Q: How does the starting design sit on its target, a pyridoxamine 5'-phosphate oxidase family protein from candidate-phyla bacteria?

Target: MTRSLGPALPPELFARLSQSDLPAVLGRGVPLVTVDADGRPHPMLCSYLELLAAEPAVIRLVIGASGRTGRNLDERGACTLLFVEAERTVYVKCRTAGRRFTAGELARFDLAVEDVLEDSPADWETGVRITGGITFAPAPALDAPWSKATLSALRAERPSS

Starting minibinder: GEEAIRKVLEMAEAGEDPLTVGKKYVKFLEKTDPSKVSAEVIEILGKTAKILAKQFKEKDDDSFEARMVFLNMMFGYIEFAEAFEKSKKEKS

In silico complex, binder last:
Amino acid sequence: MTRSLGPALPPELFARLSQSDLPAVLGRGVPLVTVDADGRPHPMLCSYLELLAAEPAVIRLVIGASGRTGRNLDERGACTLLFVEAERTVYVKCRTAGRRFTAGELARFDLAVEDVLEDSPADWETGVRITGGITFAPAPALDAPWSKATLSALRAERPSS
Amino acid sequence: GEEAIRKVLEMAEAGEDPLTVGKKYVKFLEKTDPSKVSAEVIEILGKTAKILAKQFKEKDDDSFEARMVFLNMMFGYIEFAEAFEKSKKEKS
């Protein structure tokens, strides 16, 4: 059963996305879906390293400056992040706020949260539950060159022009 | 050493799969002390990174692995070259 929680991140997801304990979630994959020019969904897998919630209604995303996901966000700003977790499963529907800016080979997109959908069993549903999401190993090393650059770009102030 | 990275350059110039070649490039950076290499190694690394970067961008591959390898290659090269220059100044 899927229900709307409105246009703001629930507190537990906001705390997780504020990177308050980034090492605990670094090995978790987060699918991101954008829209191609022909209307087809285009998937990408990101991680908690690449996401920072500035406030409950805004998610900063840092990805490579080249690629289809970035072009899709430039041209058709709609996207969905899928937080599939045993704790809770939430789909966050977003739209870009403003234009991208770059830091070397990285691009920063600010995503306005438009709707948050929770996927949980109804009270009358039994026997089926989500037990986990996508994980990968090894997790990103926080001291890796691209990790440091990504974290810096997530925290950068938006250029005035 | 130097022979290993020249082989990686040859693979990049031959147009071998940039993900495969990029992984070898990143592994070289991880296993090699920048204070113990020649300026020629830095030149080969720079040339190889330029070739691979073009090939990665042409493939337009959004996969998690391709993005990680490309970014580690590019930022890893910059960090490696800076460490080389720093070690050269400390020896003079």

A: Mainly through its fourth helix, which lies against target Met44, Leu106, Phe136 and Trp146. The preceding loop reaches target His42, Thr69 and Arg71. All structures and outcomes here are computed predictions, with no binding measurements behind them.

Q: What does Arg67→Ile do in the binder's fourth helix?

A: The mutant ranks far worse. Arg67 rests against target Met44, hydrogen-bonds to the Leu45 backbone and forms a salt bridge with Glu50. Isoleucine can supply neither polar interaction, and the mutant has no reliable placement.

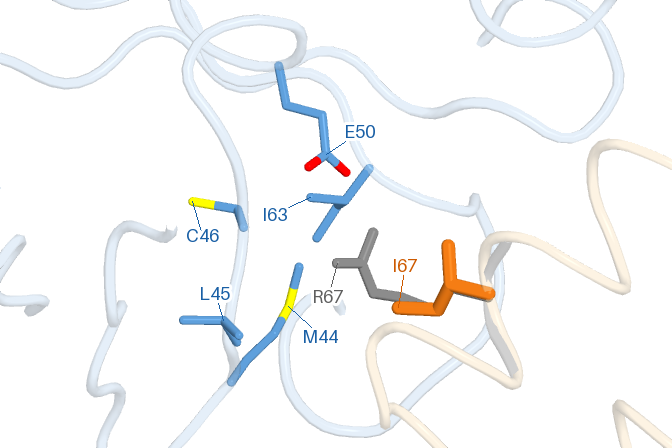
Arg67→Ile laid onto the earlier pose, with the old side chain gray, the new one orange and target residues, including Met44, Leu45 and Glu50, blue. In every panel, a dashed line is a polar contact in that particular model; some don't hold up in repeat predictions, and the text doesn't count them.

Q: And Arg67→Met?

A: The modelled interface deteriorates, and the pose is again uncertain. Methionine is long and flexible but uncharged, which suggests that reach alone cannot replace arginine.

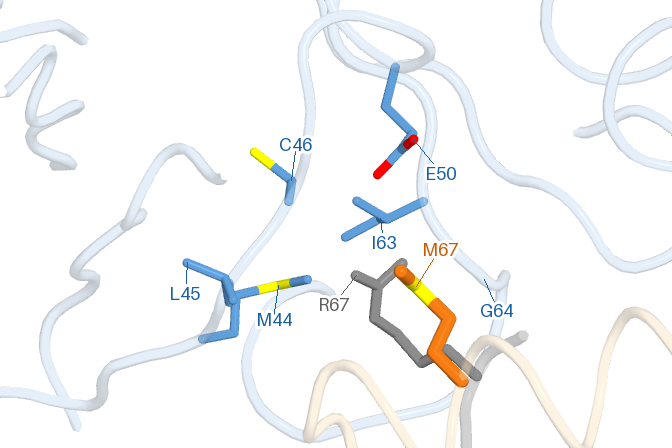
Arg67→Met beside target Met44, Leu45 and Glu50.

Q: What about Glu79→Pro, farther along that helix?

A: It ranks about the same. Glu79 lies against target Pro145 and pairs with Lys148, whereas proline only grazes Pro145. That salt bridge appears dispensable.

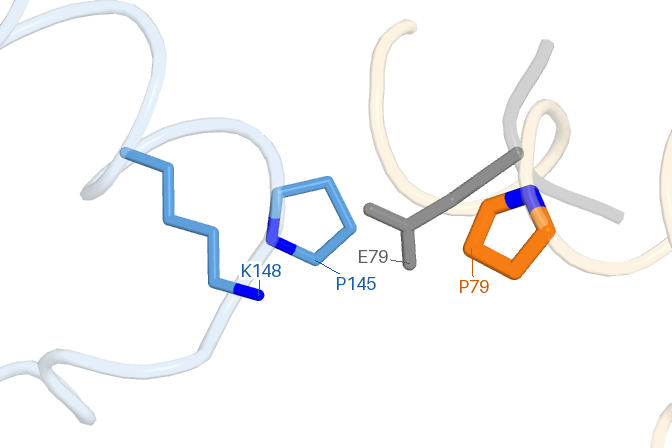
Glu79→Pro with target Pro145 and Lys148.

Q: How does Asp60→Ala fare in the binder's loop?

A: The ranking hardly moves. Asp60 touches target Gly67, hydrogen-bonds to the Arg68 backbone and pairs with Arg71. Alanine merely brushes these residues, so the aspartate's interactions seem to add little.

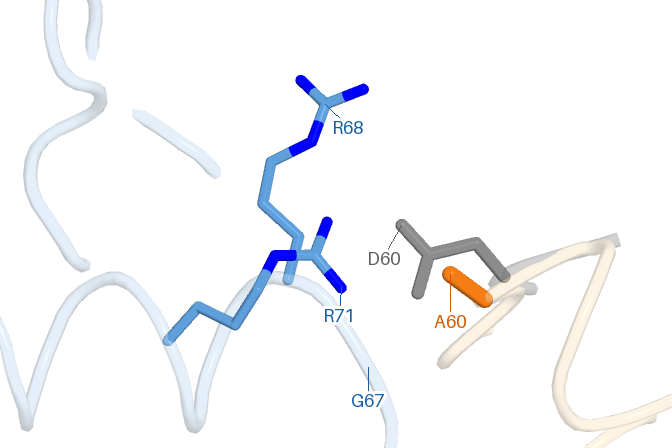
Asp60→Ala near target Gly67, Arg68 and Arg71.

Q: Back on the fourth helix, what comes of Phe70→Arg?

A: This mutant is inferior by the score. Phe70 leans on target Glu105. Arginine could in principle pair with that acid, but no dependable pose emerges, so the ring's packing may matter more than an opposite charge.

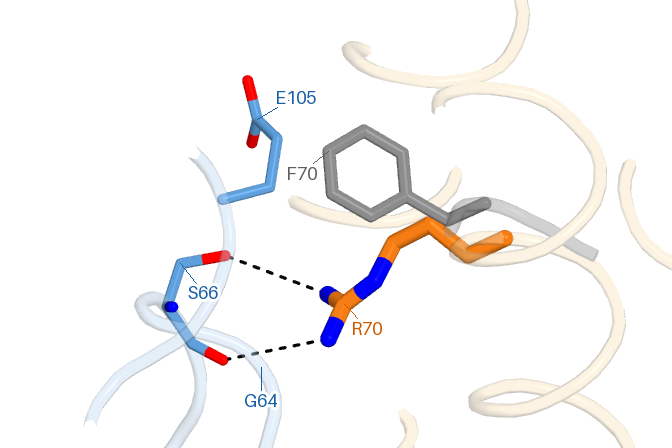
Phe70→Arg with target Gly64, Ser66 and Glu105.

Q: And next door, Leu71→Ile?

A: It is predicted to destabilize the complex greatly. Leu71 sits against target Leu106 and Trp146, while the mutant cannot be placed with confidence. Isoleucine is similarly hydrophobic but branches closer to the backbone, which points to a problem of shape.

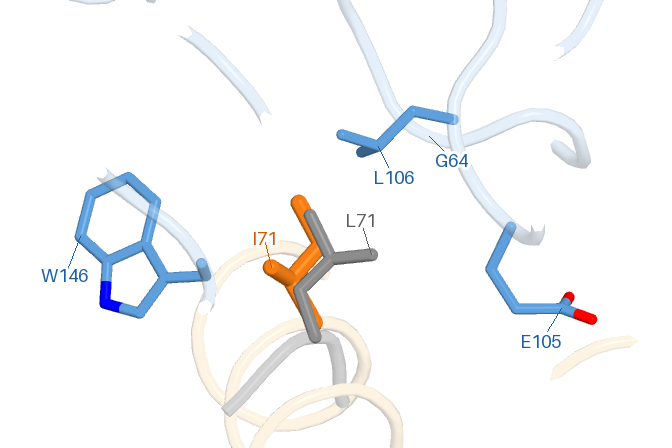
Leu71→Ile among target Glu105, Leu106 and Trp146.

Q: What does Phe64→Leu do, near the start of that helix?

A: The modelled interface improves greatly, and this mutant becomes the parent sequence, the base for further edits. Phenylalanine contacts target Leu45 and Phe136; leucine keeps only Phe136. Elsewhere, binder Asn72 shifts its hydrogen bond to the backbone of target Trp146, and binder Phe75 loses contact with that tryptophan. The smaller side chain may let the helix settle differently.

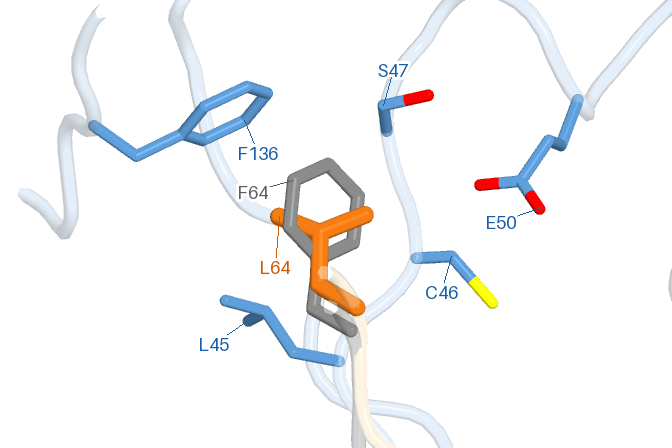
Phe64→Leu beside target Leu45 and Phe136.

Q: What follows from Met74→His on this parent sequence?

A: It ranks far better and is carried forward. Both side chains extend from the fourth helix to lie against target Glu105, so the contacts alone do not explain the gain. A polar ring may suit that acidic neighbour better than methionine does.

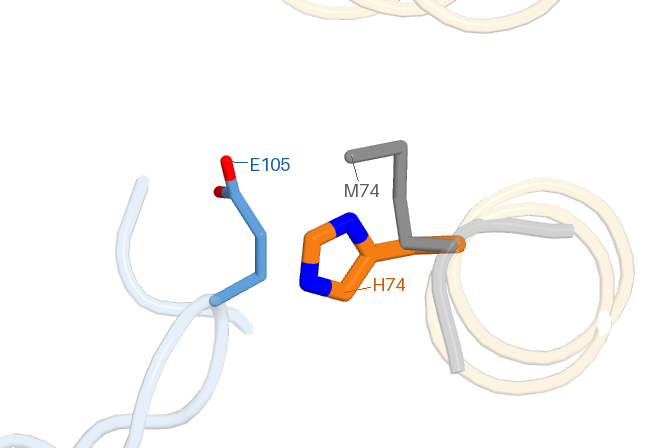
Met74→His next to target Glu105.

Q: How about Leu71→Gly?

A: The mutant is superior by the score and becomes the parent sequence. Leu71 by now contacts target Glu105, Leu106 and Trp146, whereas glycine scarcely reaches Trp146. Together with the isoleucine result, this suggests a tight spot where removing bulk outweighs both the lost packing and glycine's usual cost in a helix.

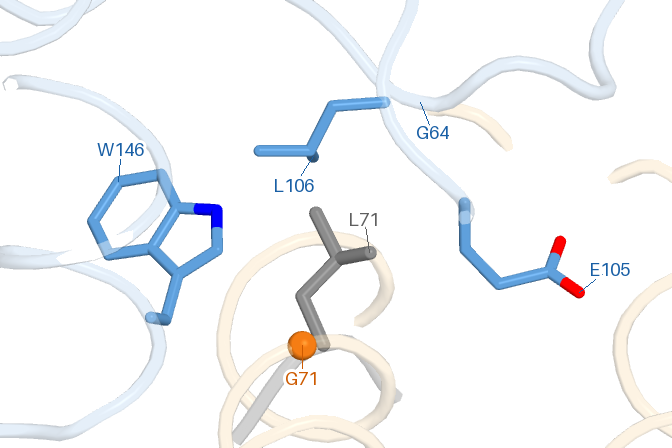
Leu71→Gly with target Glu105, Leu106 and Trp146.

Q: What happens with Phe75→Tyr, a turn farther on?

A: The ranking is essentially unchanged, so Phe75 stays. Both rings nestle against target Leu106, Pro145 and Ala149, and tyrosine adds hydrogen bonds to the backbone of Ala103 and Glu105. These may only repay the cost of taking its hydroxyl out of water.

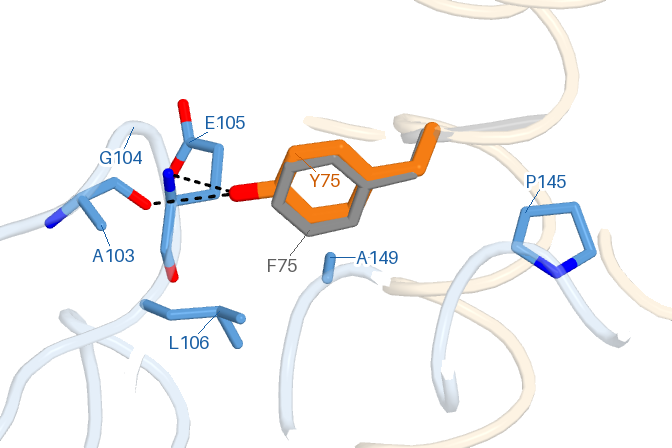
Phe75→Tyr among target Ala103, Glu105, Leu106, Pro145 and Ala149.

Q: What does Arg67→Met do in the present parent sequence?

A: It ranks worse. Methionine rests against target Met44 and Ile63, but lacks arginine's bonds to the Leu45 backbone and Glu50. Hydrophobic contact apparently cannot make up for them.

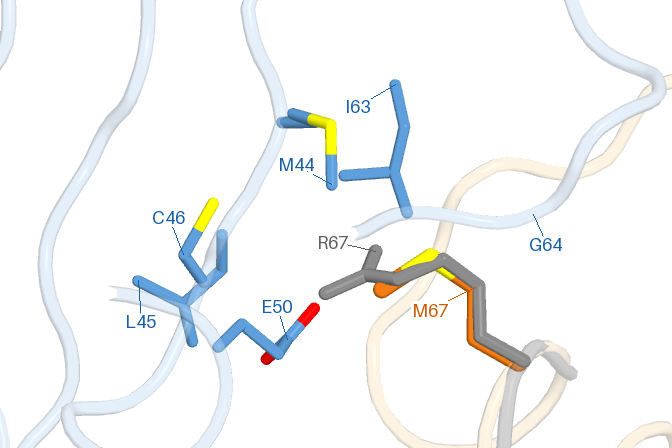
Arg67→Met near target Met44, Leu45, Glu50 and Ile63.

Q: And Asp60→Glu in the loop?

A: It comes out about level and is not kept. Either acid pairs with target Arg71, and binder Lys57 gains a contact with target Ser66. As with alanine, the position looks tolerant.

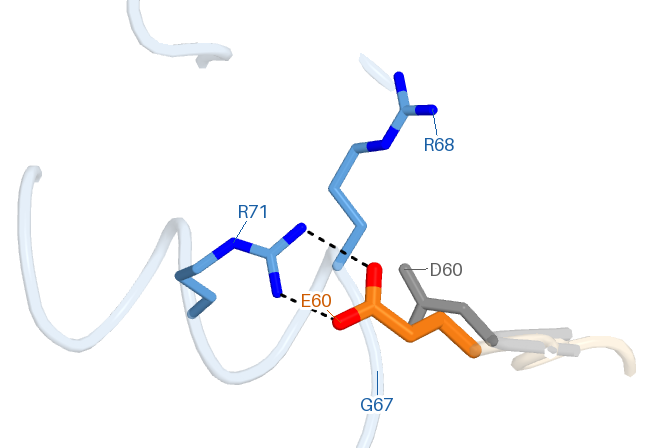
Asp60→Glu beside target Gly67, Arg68 and Arg71.

Q: How does Met68→Gln fare in the fourth helix?

A: The modelled interface holds steady, and methionine remains. Met68 touches target Pro140 and Trp146, while glutamine retains just Trp146, so the proline contact seems to count for little.

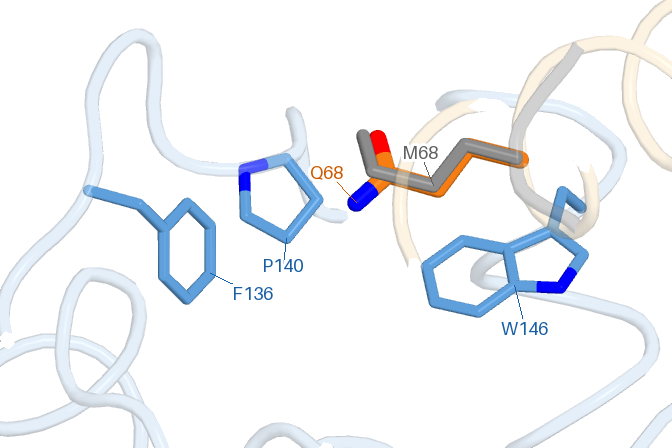
Met68→Gln with target Phe136, Pro140 and Trp146.

Q: What about Gly76→Arg, on the same helix?

A: That edit is predicted to destabilize the complex severely. Glycine barely meets target Pro145; arginine presses against it, and binder Asp60 regains its hydrogen bond to the target Arg68 backbone. Added contacts do not explain a loss, but a bulky, charged side chain may fit poorly this close to the target.

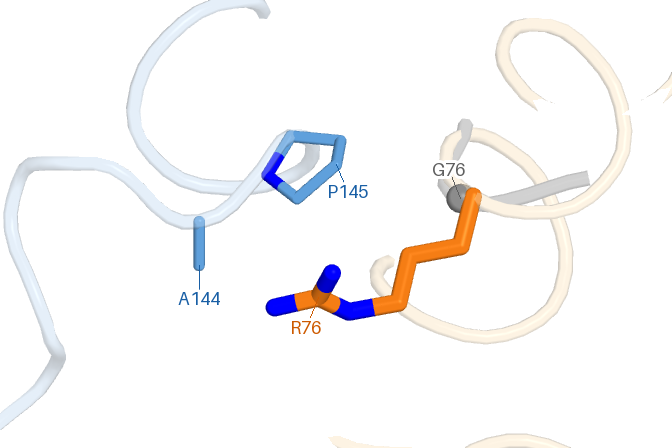
Gly76→Arg next to target Ala144 and Pro145.

Q: What is the effect of His74→Tyr?

A: It roughly ties with the parent sequence, which keeps histidine. Tyrosine preserves the contact with target Glu105 and adds Gly104, consistent with either polar ring suiting this site.

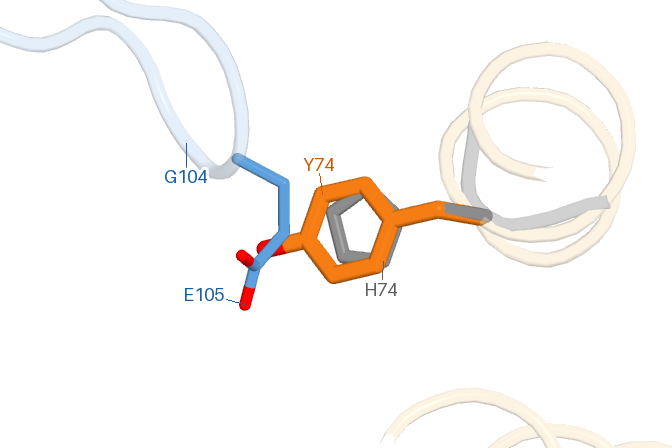
His74→Tyr beside target Gly104 and Glu105.

Q: And Glu79→Lys?

A: There is no real change in rank, and the edit is left out. Lysine gives up the contacts with target Pro145 and Lys148 and finds no lasting partner. Like proline earlier, it suggests that little depends on this position.

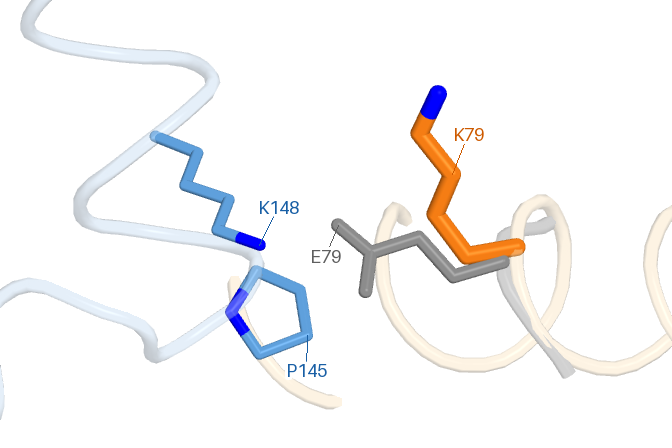
Glu79→Lys near target Pro145 and Lys148.

Q: Which design ranks best overall?

A: The one carrying Phe64→Leu + Leu71→Gly + Met74→His. It ranks far better than the start, and its interface is predicted with confidence.

Its sequence: GEEAIRKVLEMAEAGEDPLTVGKKYVKFLEKTDPSKVSAEVIEILGKTAKILAKQFKEKDDDSLEARMVFGNMHFGYIEFAEAFEKSKKEKS

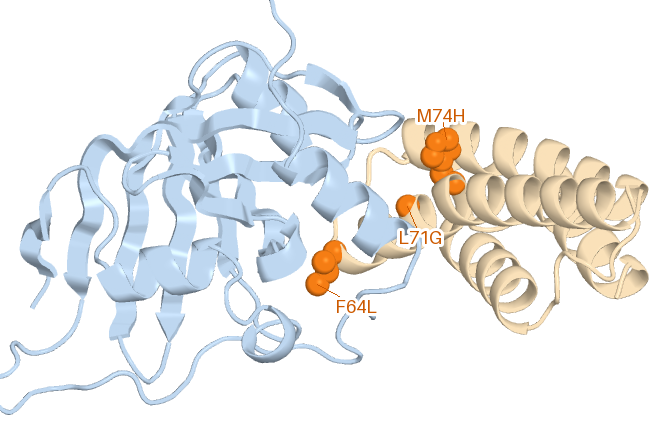
The whole final complex, with the target pale blue, the binder pale orange and the side chains that differ from the start as orange spheres.

Q: So what does this target want from a binder?

A: The predictions favor a helix anchored by Arg67, which engages target Glu50 and the Leu45 backbone. They prefer leucine to phenylalanine at binder position 64, against target Phe136, and glycine at 71, near target Trp146. Beside target Glu105 they favor rings: phenylalanine at binder position 70, and histidine or tyrosine at 74. Phenylalanine and tyrosine serve equally at 75, on the target's hydrophobic patch of Leu106, Pro145 and Ala149.

Binder positions 60, 68 and 79 tolerate the substitutions tried, while the polar contacts of binder Lys57 and Asp62 remain untested. The predictions argue against hydrophobic replacements for Arg67, isoleucine at 71, and arginine at 70 or 76.